The target is an amidophosphoribosyltransferase sequence from a Planctomycetota bacterium, possibly a single domain of the protein. Its binding site lies mainly on two helical stretches, where alanine, valine and leucine side chains sit among arginines and other polar residues.

Target sequence: MHTEMPCDAGAIIKCPVCRATQAARQVCRRCSADLALLVRVNNSSLAARRRLAEAVAAGDDVAQARLRRYLRWLHG

The starting binder is a nanobody, numbered sequentially along its chain: EVQLVESGGGLVQAGESLRLSCAASGSIFGLLAWGWYRQPPGKQREGVAAITSSGGSDYAESVKGRFAISKANAKNTVYLQMNSLRPEDTAVYYCKVVTIEGNYWGQGTQVTVSS

In silico complex, binder last:
Amino acid sequence: MHTEMPCDAGAIIKCPVCRATQAARQVCRRCSADLALLVRVNNSSLAARRRLAEAVAAGDDVAQARLRRYLRWLHG
Amino acid sequence: EVQLVESGGGLVQAGESLRLSCAASGSIFGLLAWGWYRQPPGKQREGVAAITSSGGSDYAESVKGRFAISKANAKNTVYLQMNSLRPEDTAVYYCKVVTIEGNYWGQGTQVTVSS
């Protein structure tokens, strides 16, 4: 059981509708836009970057290339 | 073009510490991760440690608890602190940068741990 269920205080996102910045949350603090998908993408990016560290440390070049392509696609 | 300059290698006694540095020239476009690799004598190159642009790190099982990777963002530099060194840590150590465009390698620095 984790006490860190919501996003960390350092996790900052920008609303795609009104451009307001805020800590990660489900609904934009400024314009009430639904941010659920953006939060999921941000969490997926963090998870993929963690896996990239594992692949680099293991010397797994195939996994590194796959994760690099995924991260490029996710943020591209 | 990214150029990597490694330093800090040398000859030490078992149980001692060394700190390796790897400095990148200029800005690194699309930086995803820094890595340290090593090639022991007569063996294949193997991964040692990695740190991502977001700060997450990971280690090869054989070095967990003894080695620590860190970065200094303002200096475009990554470090490998190597404690409790053993003769089997003897290797040429390489720095690697992983970007969205490709990978870059340093020239390597020799670490020799005598028993």

All structures and binding outcomes here are predictions, with no experimental measurements behind them.

At the start, binder Leu32 and Ala33 in CDR1 rest on target Leu52, CDR2 lies across target Arg49 to Val56, and Val98 in CDR3 meets target Arg68. Binder Tyr37 and Lys96 both hydrogen-bond to target Gln64. Each variant is made from and compared with the reference, the best design so far.

Mutating glycine 56 to asparagine in CDR2 lowers predicted affinity. The glycine only grazes target Ala53, and the variant has no reliably modelled binding pose. The loop may prefer a small residue here, but the contacts do not establish a cause.

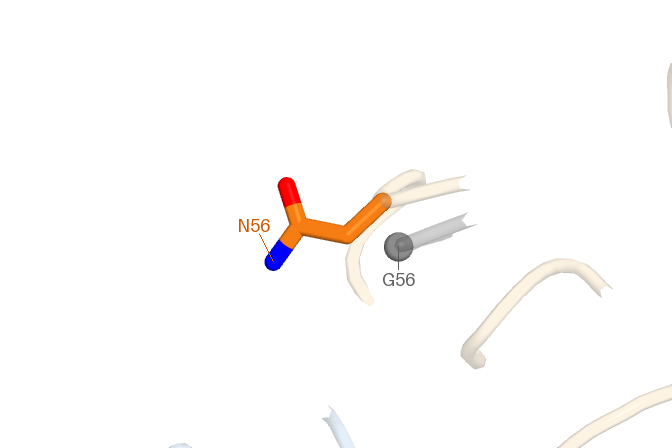
Glycine 56 to asparagine, with the old residue gray and the new one orange; target residues, blue in close-ups, are too distant to appear. Dashes in these pictures mark polar contacts in a single prediction; the discussion ignores those that don't recur across predictions.

With leucine 32 to glutamine in CDR1, the design ranks worse. The leucine nestles against target Leu52, Arg68 and Leu71, whereas the variant cannot be placed with confidence. A polar amide is probably a poor substitute on this largely nonpolar patch.

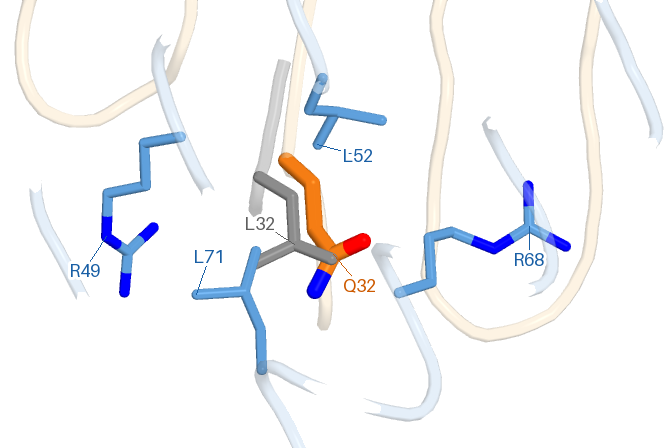
Leucine 32 to glutamine, beside target Arg49, Leu52, Arg68 and Leu71.

Changing serine 57 to leucine in CDR2 is predicted to diminish binding. The serine has no persistent target contact to lose, and the variant's pose is uncertain, so the contacts leave this result unexplained.

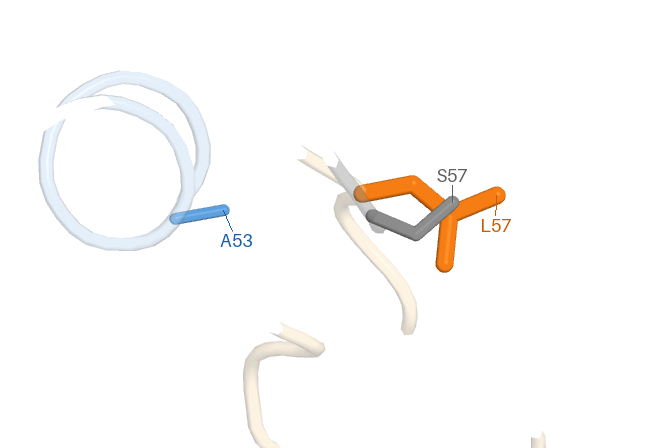
Serine 57 to leucine, overlaid on the reference pose near target Ala53.

The modelled interaction gets weaker with glycine 35 to tyrosine in CDR1. The glycine lies just within reach of target Val56, and no dependable pose emerges with tyrosine. There is probably too little room for an aromatic ring between the binder and this helix.

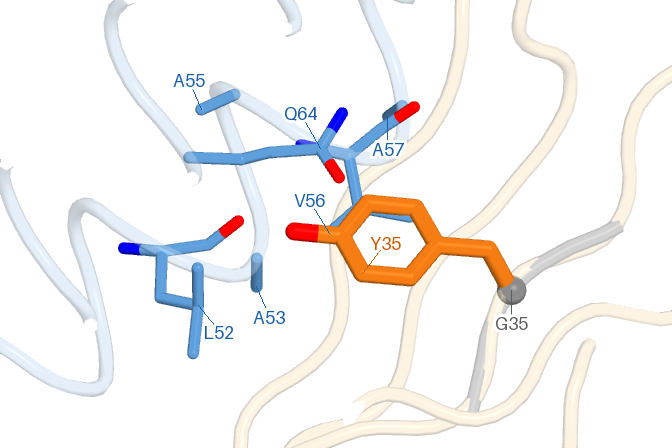
Glycine 35 to tyrosine, overlaid on the reference pose by target Leu52, Val56 and Gln64.

Serine 54 to lysine in CDR2 leaves predicted affinity about the same. The longer side chain lies against target Arg49, which the serine only brushes. Any gain from that contact may be offset by bringing two positive charges together, and the mutation is not kept.

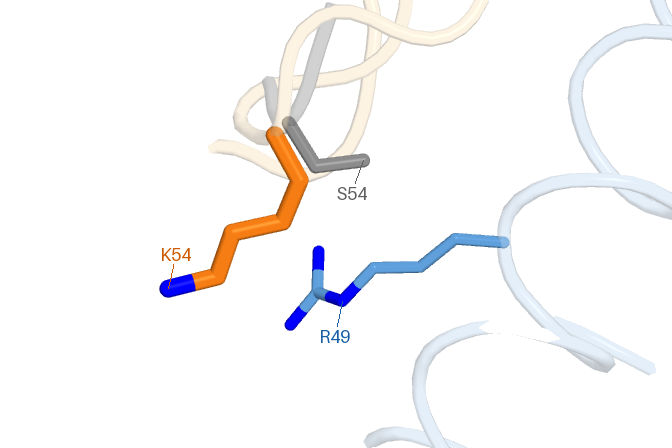
Serine 54 to lysine, next to target Arg49.

A variant combining serine 57 to tryptophan in CDR2 with lysine 96 to tyrosine and isoleucine 100 to glutamine in CDR3 ranks worse. In the reference, Ser57 has no steady partner, Lys96 hydrogen-bonds to target Gln64, and Ile100 skims target Arg68 and Arg72. The variant lacks a reliable pose. Losing the lysine's bond could contribute, but the mutations cannot be separated.

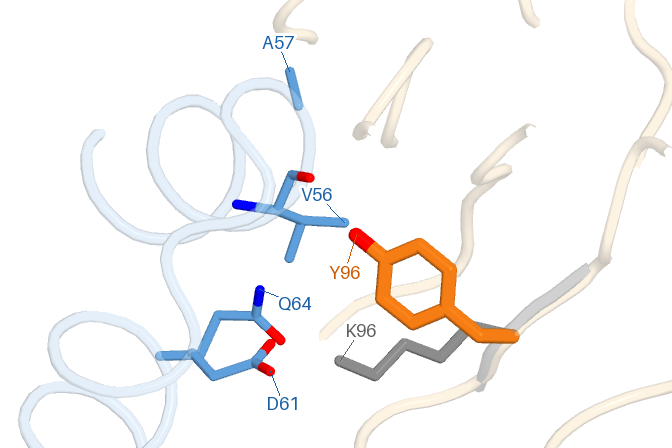
Lysine 96 to tyrosine, overlaid on the reference pose near target Val56, Asp61 and Gln64.

With asparagine 103 to aspartate in CDR3, predicted affinity rises. The asparagine makes only marginal contact with target Arg68, while the aspartate forms a salt bridge with it and a hydrogen bond to target Gln64. The two side chains are nearly the same shape, so the added negative charge is the likely source of the gain. This variant becomes the reference.

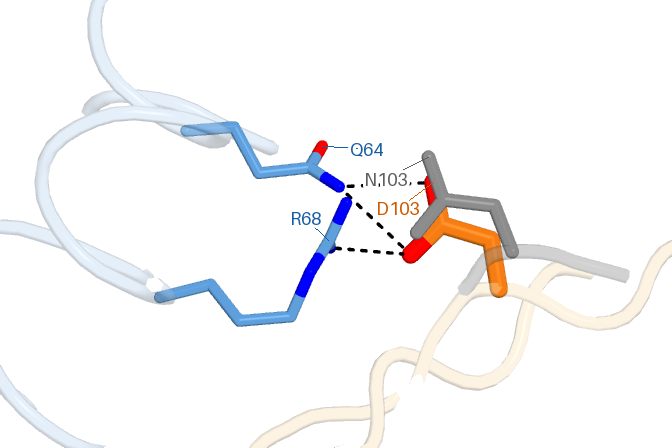
Asparagine 103 to aspartate, with target Gln64 and Arg68.

Next door in CDR3, glycine 102 to asparagine ranks about level with the reference. A glancing contact with target Arg68 gives way to an equally light one with target Arg66. Neither appears to contribute much, and the glycine stays.

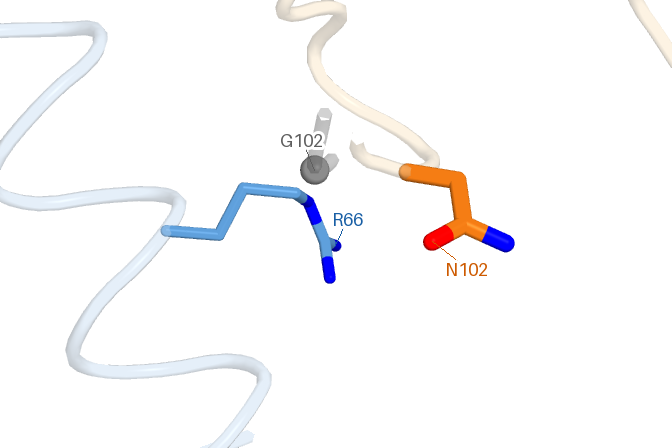
Glycine 102 to asparagine near target Arg66, with the reference binder overlaid on the variant's pose.

Mutating aspartate 103 to glutamate makes predicted affinity fall sharply. The aspartate bonds to target Gln64 and Arg68, but the glutamate variant has no trustworthy pose. Because the charge is unchanged, the extra methylene group probably carries the carboxylate out of position for those partners.

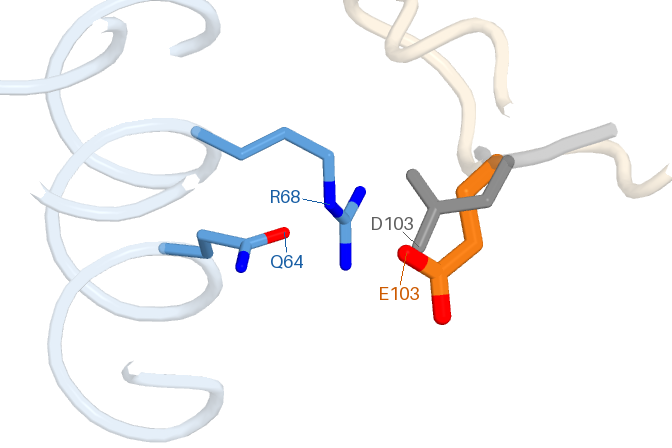
Aspartate 103 to glutamate, with target Gln64 and Arg68.

Glycine 35 to arginine in CDR1 ranks far worse. A long, charged side chain replaces a residue that just reaches target Val56, and the complex is no longer modelled with confidence. Tyrosine and arginine differ chemically but are both bulky, which suggests that space is the constraint here.

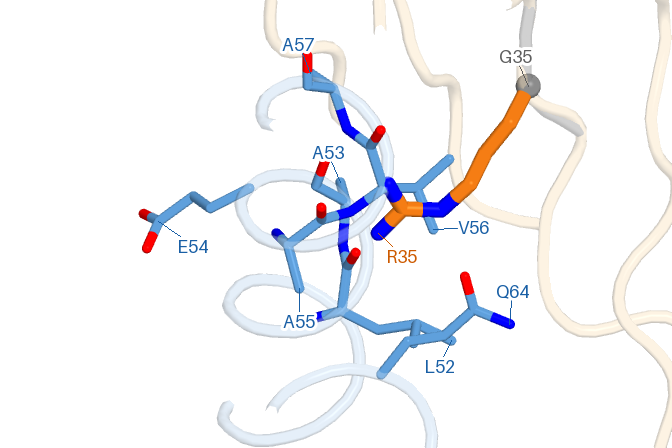
Glycine 35 to arginine, overlaid on the reference pose by target Leu52 to Ala57 and Gln64.

Together, threonine 52 to lysine and serine 53 to glutamate in CDR2 and threonine 99 to tyrosine in CDR3 make the modelled interaction much weaker. In the reference, Thr52 sits against target Arg49 and Ala53, while Ser53 and Thr99 lightly touch target Arg49 and Arg68, respectively. The variant's placement is uncertain. Lysine may be crowded or repelled near Arg49, although no mutation is tested alone.

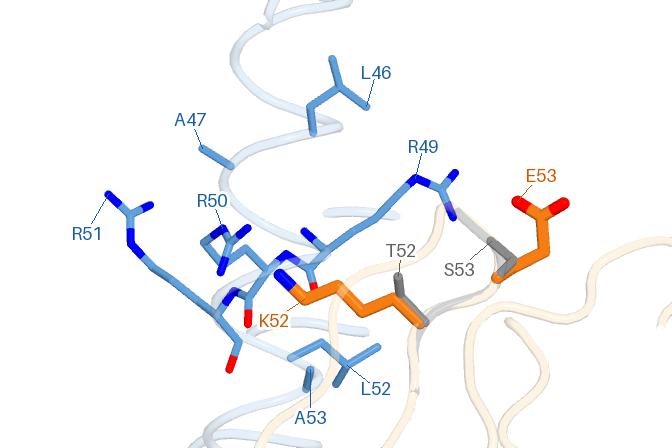
Threonine 52 to lysine and serine 53 to glutamate, overlaid on the reference pose near target Arg49, Arg50 and Ala53.

Predicted affinity is far lower with aspartate 103 to methionine, and no reliable pose is found. Methionine has no carboxylate to pair with target Arg68 and is a poor hydrogen-bond partner for target Gln64. Taken with asparagine and glutamate, it suggests that this position needs both a negative charge and a short reach.

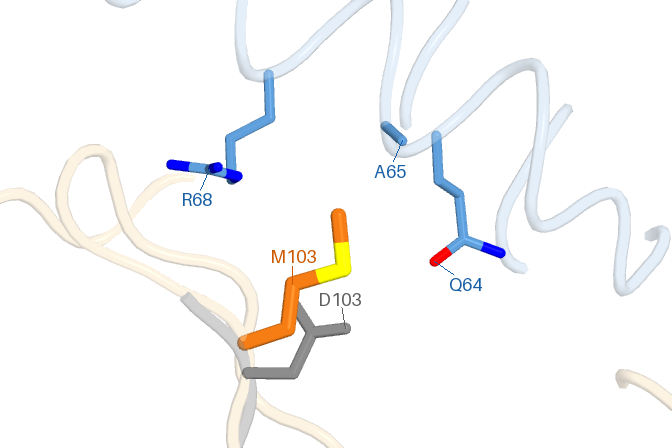
Aspartate 103 to methionine, with target Gln64, Ala65 and Arg68.

Changing tyrosine 59 to arginine in CDR2 has little effect on predicted binding. Both side chains only graze target Ala57, consistent with a peripheral position that tolerates quite different chemistry. The reference keeps its tyrosine.

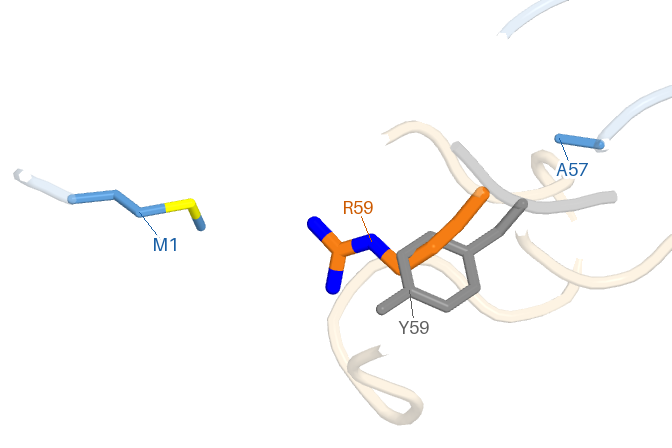
Tyrosine 59 to arginine, near target Met1 and Ala57.

The CDR3 combination of valine 98 to alanine, threonine 99 to tyrosine and isoleucine 100 to leucine is predicted to diminish binding greatly. In the current reference, Val98 rests on target Gln64 and Thr99 brushes target Arg68. Binder Ile100 lies against target Leu71 and Arg72, with a backbone hydrogen bond to the latter. The variant cannot be placed reliably. Tyr99 also appears in the earlier combination with Lys52 and Glu53, which makes it a suspect, but lost valine packing could matter too.

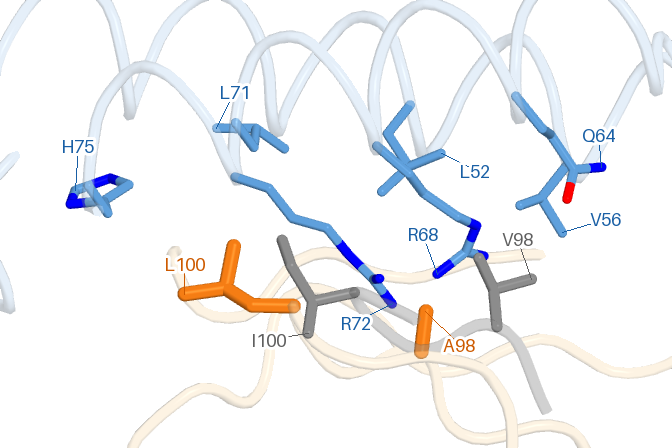
Isoleucine 100 to leucine and valine 98 to alanine, with target Leu52, Gln64, Arg68, Leu71 and Arg72.

Aspartate 58 to tyrosine in CDR2 is predicted to boost binding. Both residues lie against target Ala53 and Glu54, but the aspartate puts its negative charge close to that of Glu54. Tyrosine probably relieves this repulsion while offering a broad ring for packing. Elsewhere, binder Leu32 gains contact with target Arg49, and binder Thr52 loses contact with target Ala53. The new reference carries both Tyr58 and Asp103.

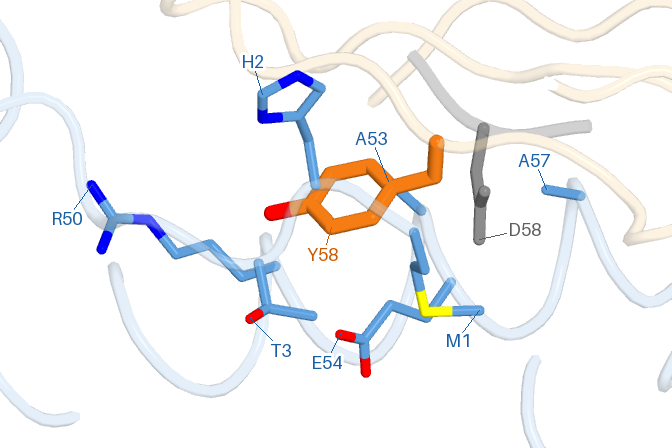
Aspartate 58 to tyrosine, with target Arg50, Ala53, Glu54 and Ala57.

Alanine 50 to glutamate, serine 54 to leucine and serine 57 to leucine, all in CDR2, together rank far worse. Neither serine has a steady contact in the reference, whereas Ala50 fits against target Ala53, Val56 and Ala57. The variant has no dependable pose. Burying a larger, charged group on that nonpolar patch is a plausible cause, though Leu57 was also unfavorable on its own.

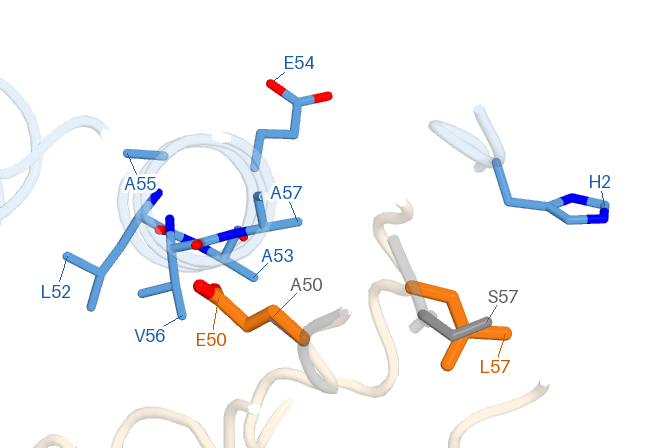
Alanine 50 to glutamate and serine 57 to leucine, overlaid on the reference pose by target Leu52 to Ala57.

With leucine 31 to isoleucine and tryptophan 34 to threonine in CDR1, plus glycine 56 to serine in CDR2, the modelled interaction gets stronger. Position 31 loses a faint contact with target Arg49, position 34 has no steady contact before or after, and Ser56 just reaches target Arg50. Framework Tyr37 gains contact with target Gly59. These small shifts do not clearly explain the gain, which may reflect a change in how the loops sit. All three mutations enter the reference, with none individually credited.

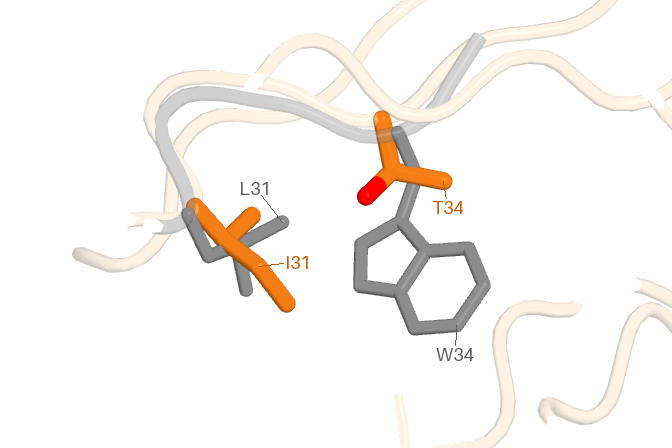
Leucine 31 to isoleucine and tryptophan 34 to threonine, with no target residue near enough to draw.

Predicted affinity holds roughly steady with tyrosine 58 to phenylalanine in CDR2, plus isoleucine 100 to leucine and glycine 102 to glutamate in CDR3. Phe58 meets target Arg50, Ala53 and Glu54 just as the tyrosine does, suggesting that the hydroxyl is dispensable. Leu100 preserves the packing against target Leu71 and Arg72 and the backbone bond to Arg72. Glu102, like the glycine, only skims target Arg68, and binder Ser56 gains a hydrogen bond to target Arg50. The mutations are not carried forward.

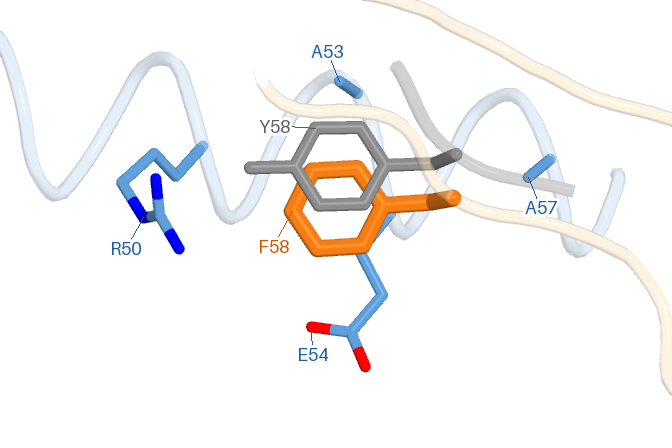
Tyrosine 58 to phenylalanine, with target Arg50, Ala53, Glu54 and Ala57.

The best design overall carries Ile31, Thr34, Ser56, Tyr58 and Asp103. It ranks far better than the start, and its interface is predicted with moderate confidence.

Final sequence: EVQLVESGGGLVQAGESLRLSCAASGSIFGILATGWYRQPPGKQREGVAAITSSGSSYYAESVKGRFAISKANAKNTVYLQMNSLRPEDTAVYYCKVVTIEGDYWGQGTQVTVSS

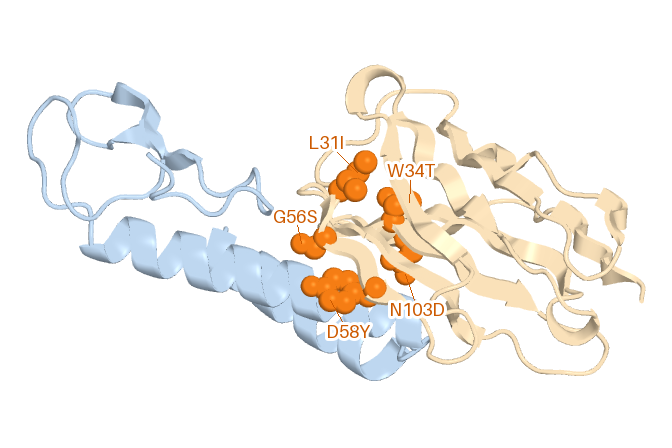
The whole final complex, with the target pale blue, the binder pale orange and side chains that differ from the start as orange spheres.

For this target, the predictions favor a binder that covers the nonpolar helical surface and pairs with the polar residues around it. Binder Leu32 and Val98 cover target Leu52, binder Ala33 and Ala50 sit against target Ala53, and binder Tyr37 rests on target Val56. Isoleucine, or apparently leucine, suits position 100 against target Leu71 and Arg72, and an uncharged aromatic ring suits position 58 beside target Glu54. Binder Tyr37 and Lys96 supply hydrogen bonds to target Gln64. Acidic CDR3 residues meet the target's arginines, Glu101 pairing with Arg72 and Asp103 with Arg68, and the short aspartate is preferred to every alternative tried at 103.

The predictions disfavor bulky side chains at binder position 35, glutamine in place of Leu32, asparagine at 56, leucine at 57 and a negative charge at 58. Large charged residues at 50 or 52 and tyrosine at 99 also look best avoided, although that evidence comes only from combined mutations.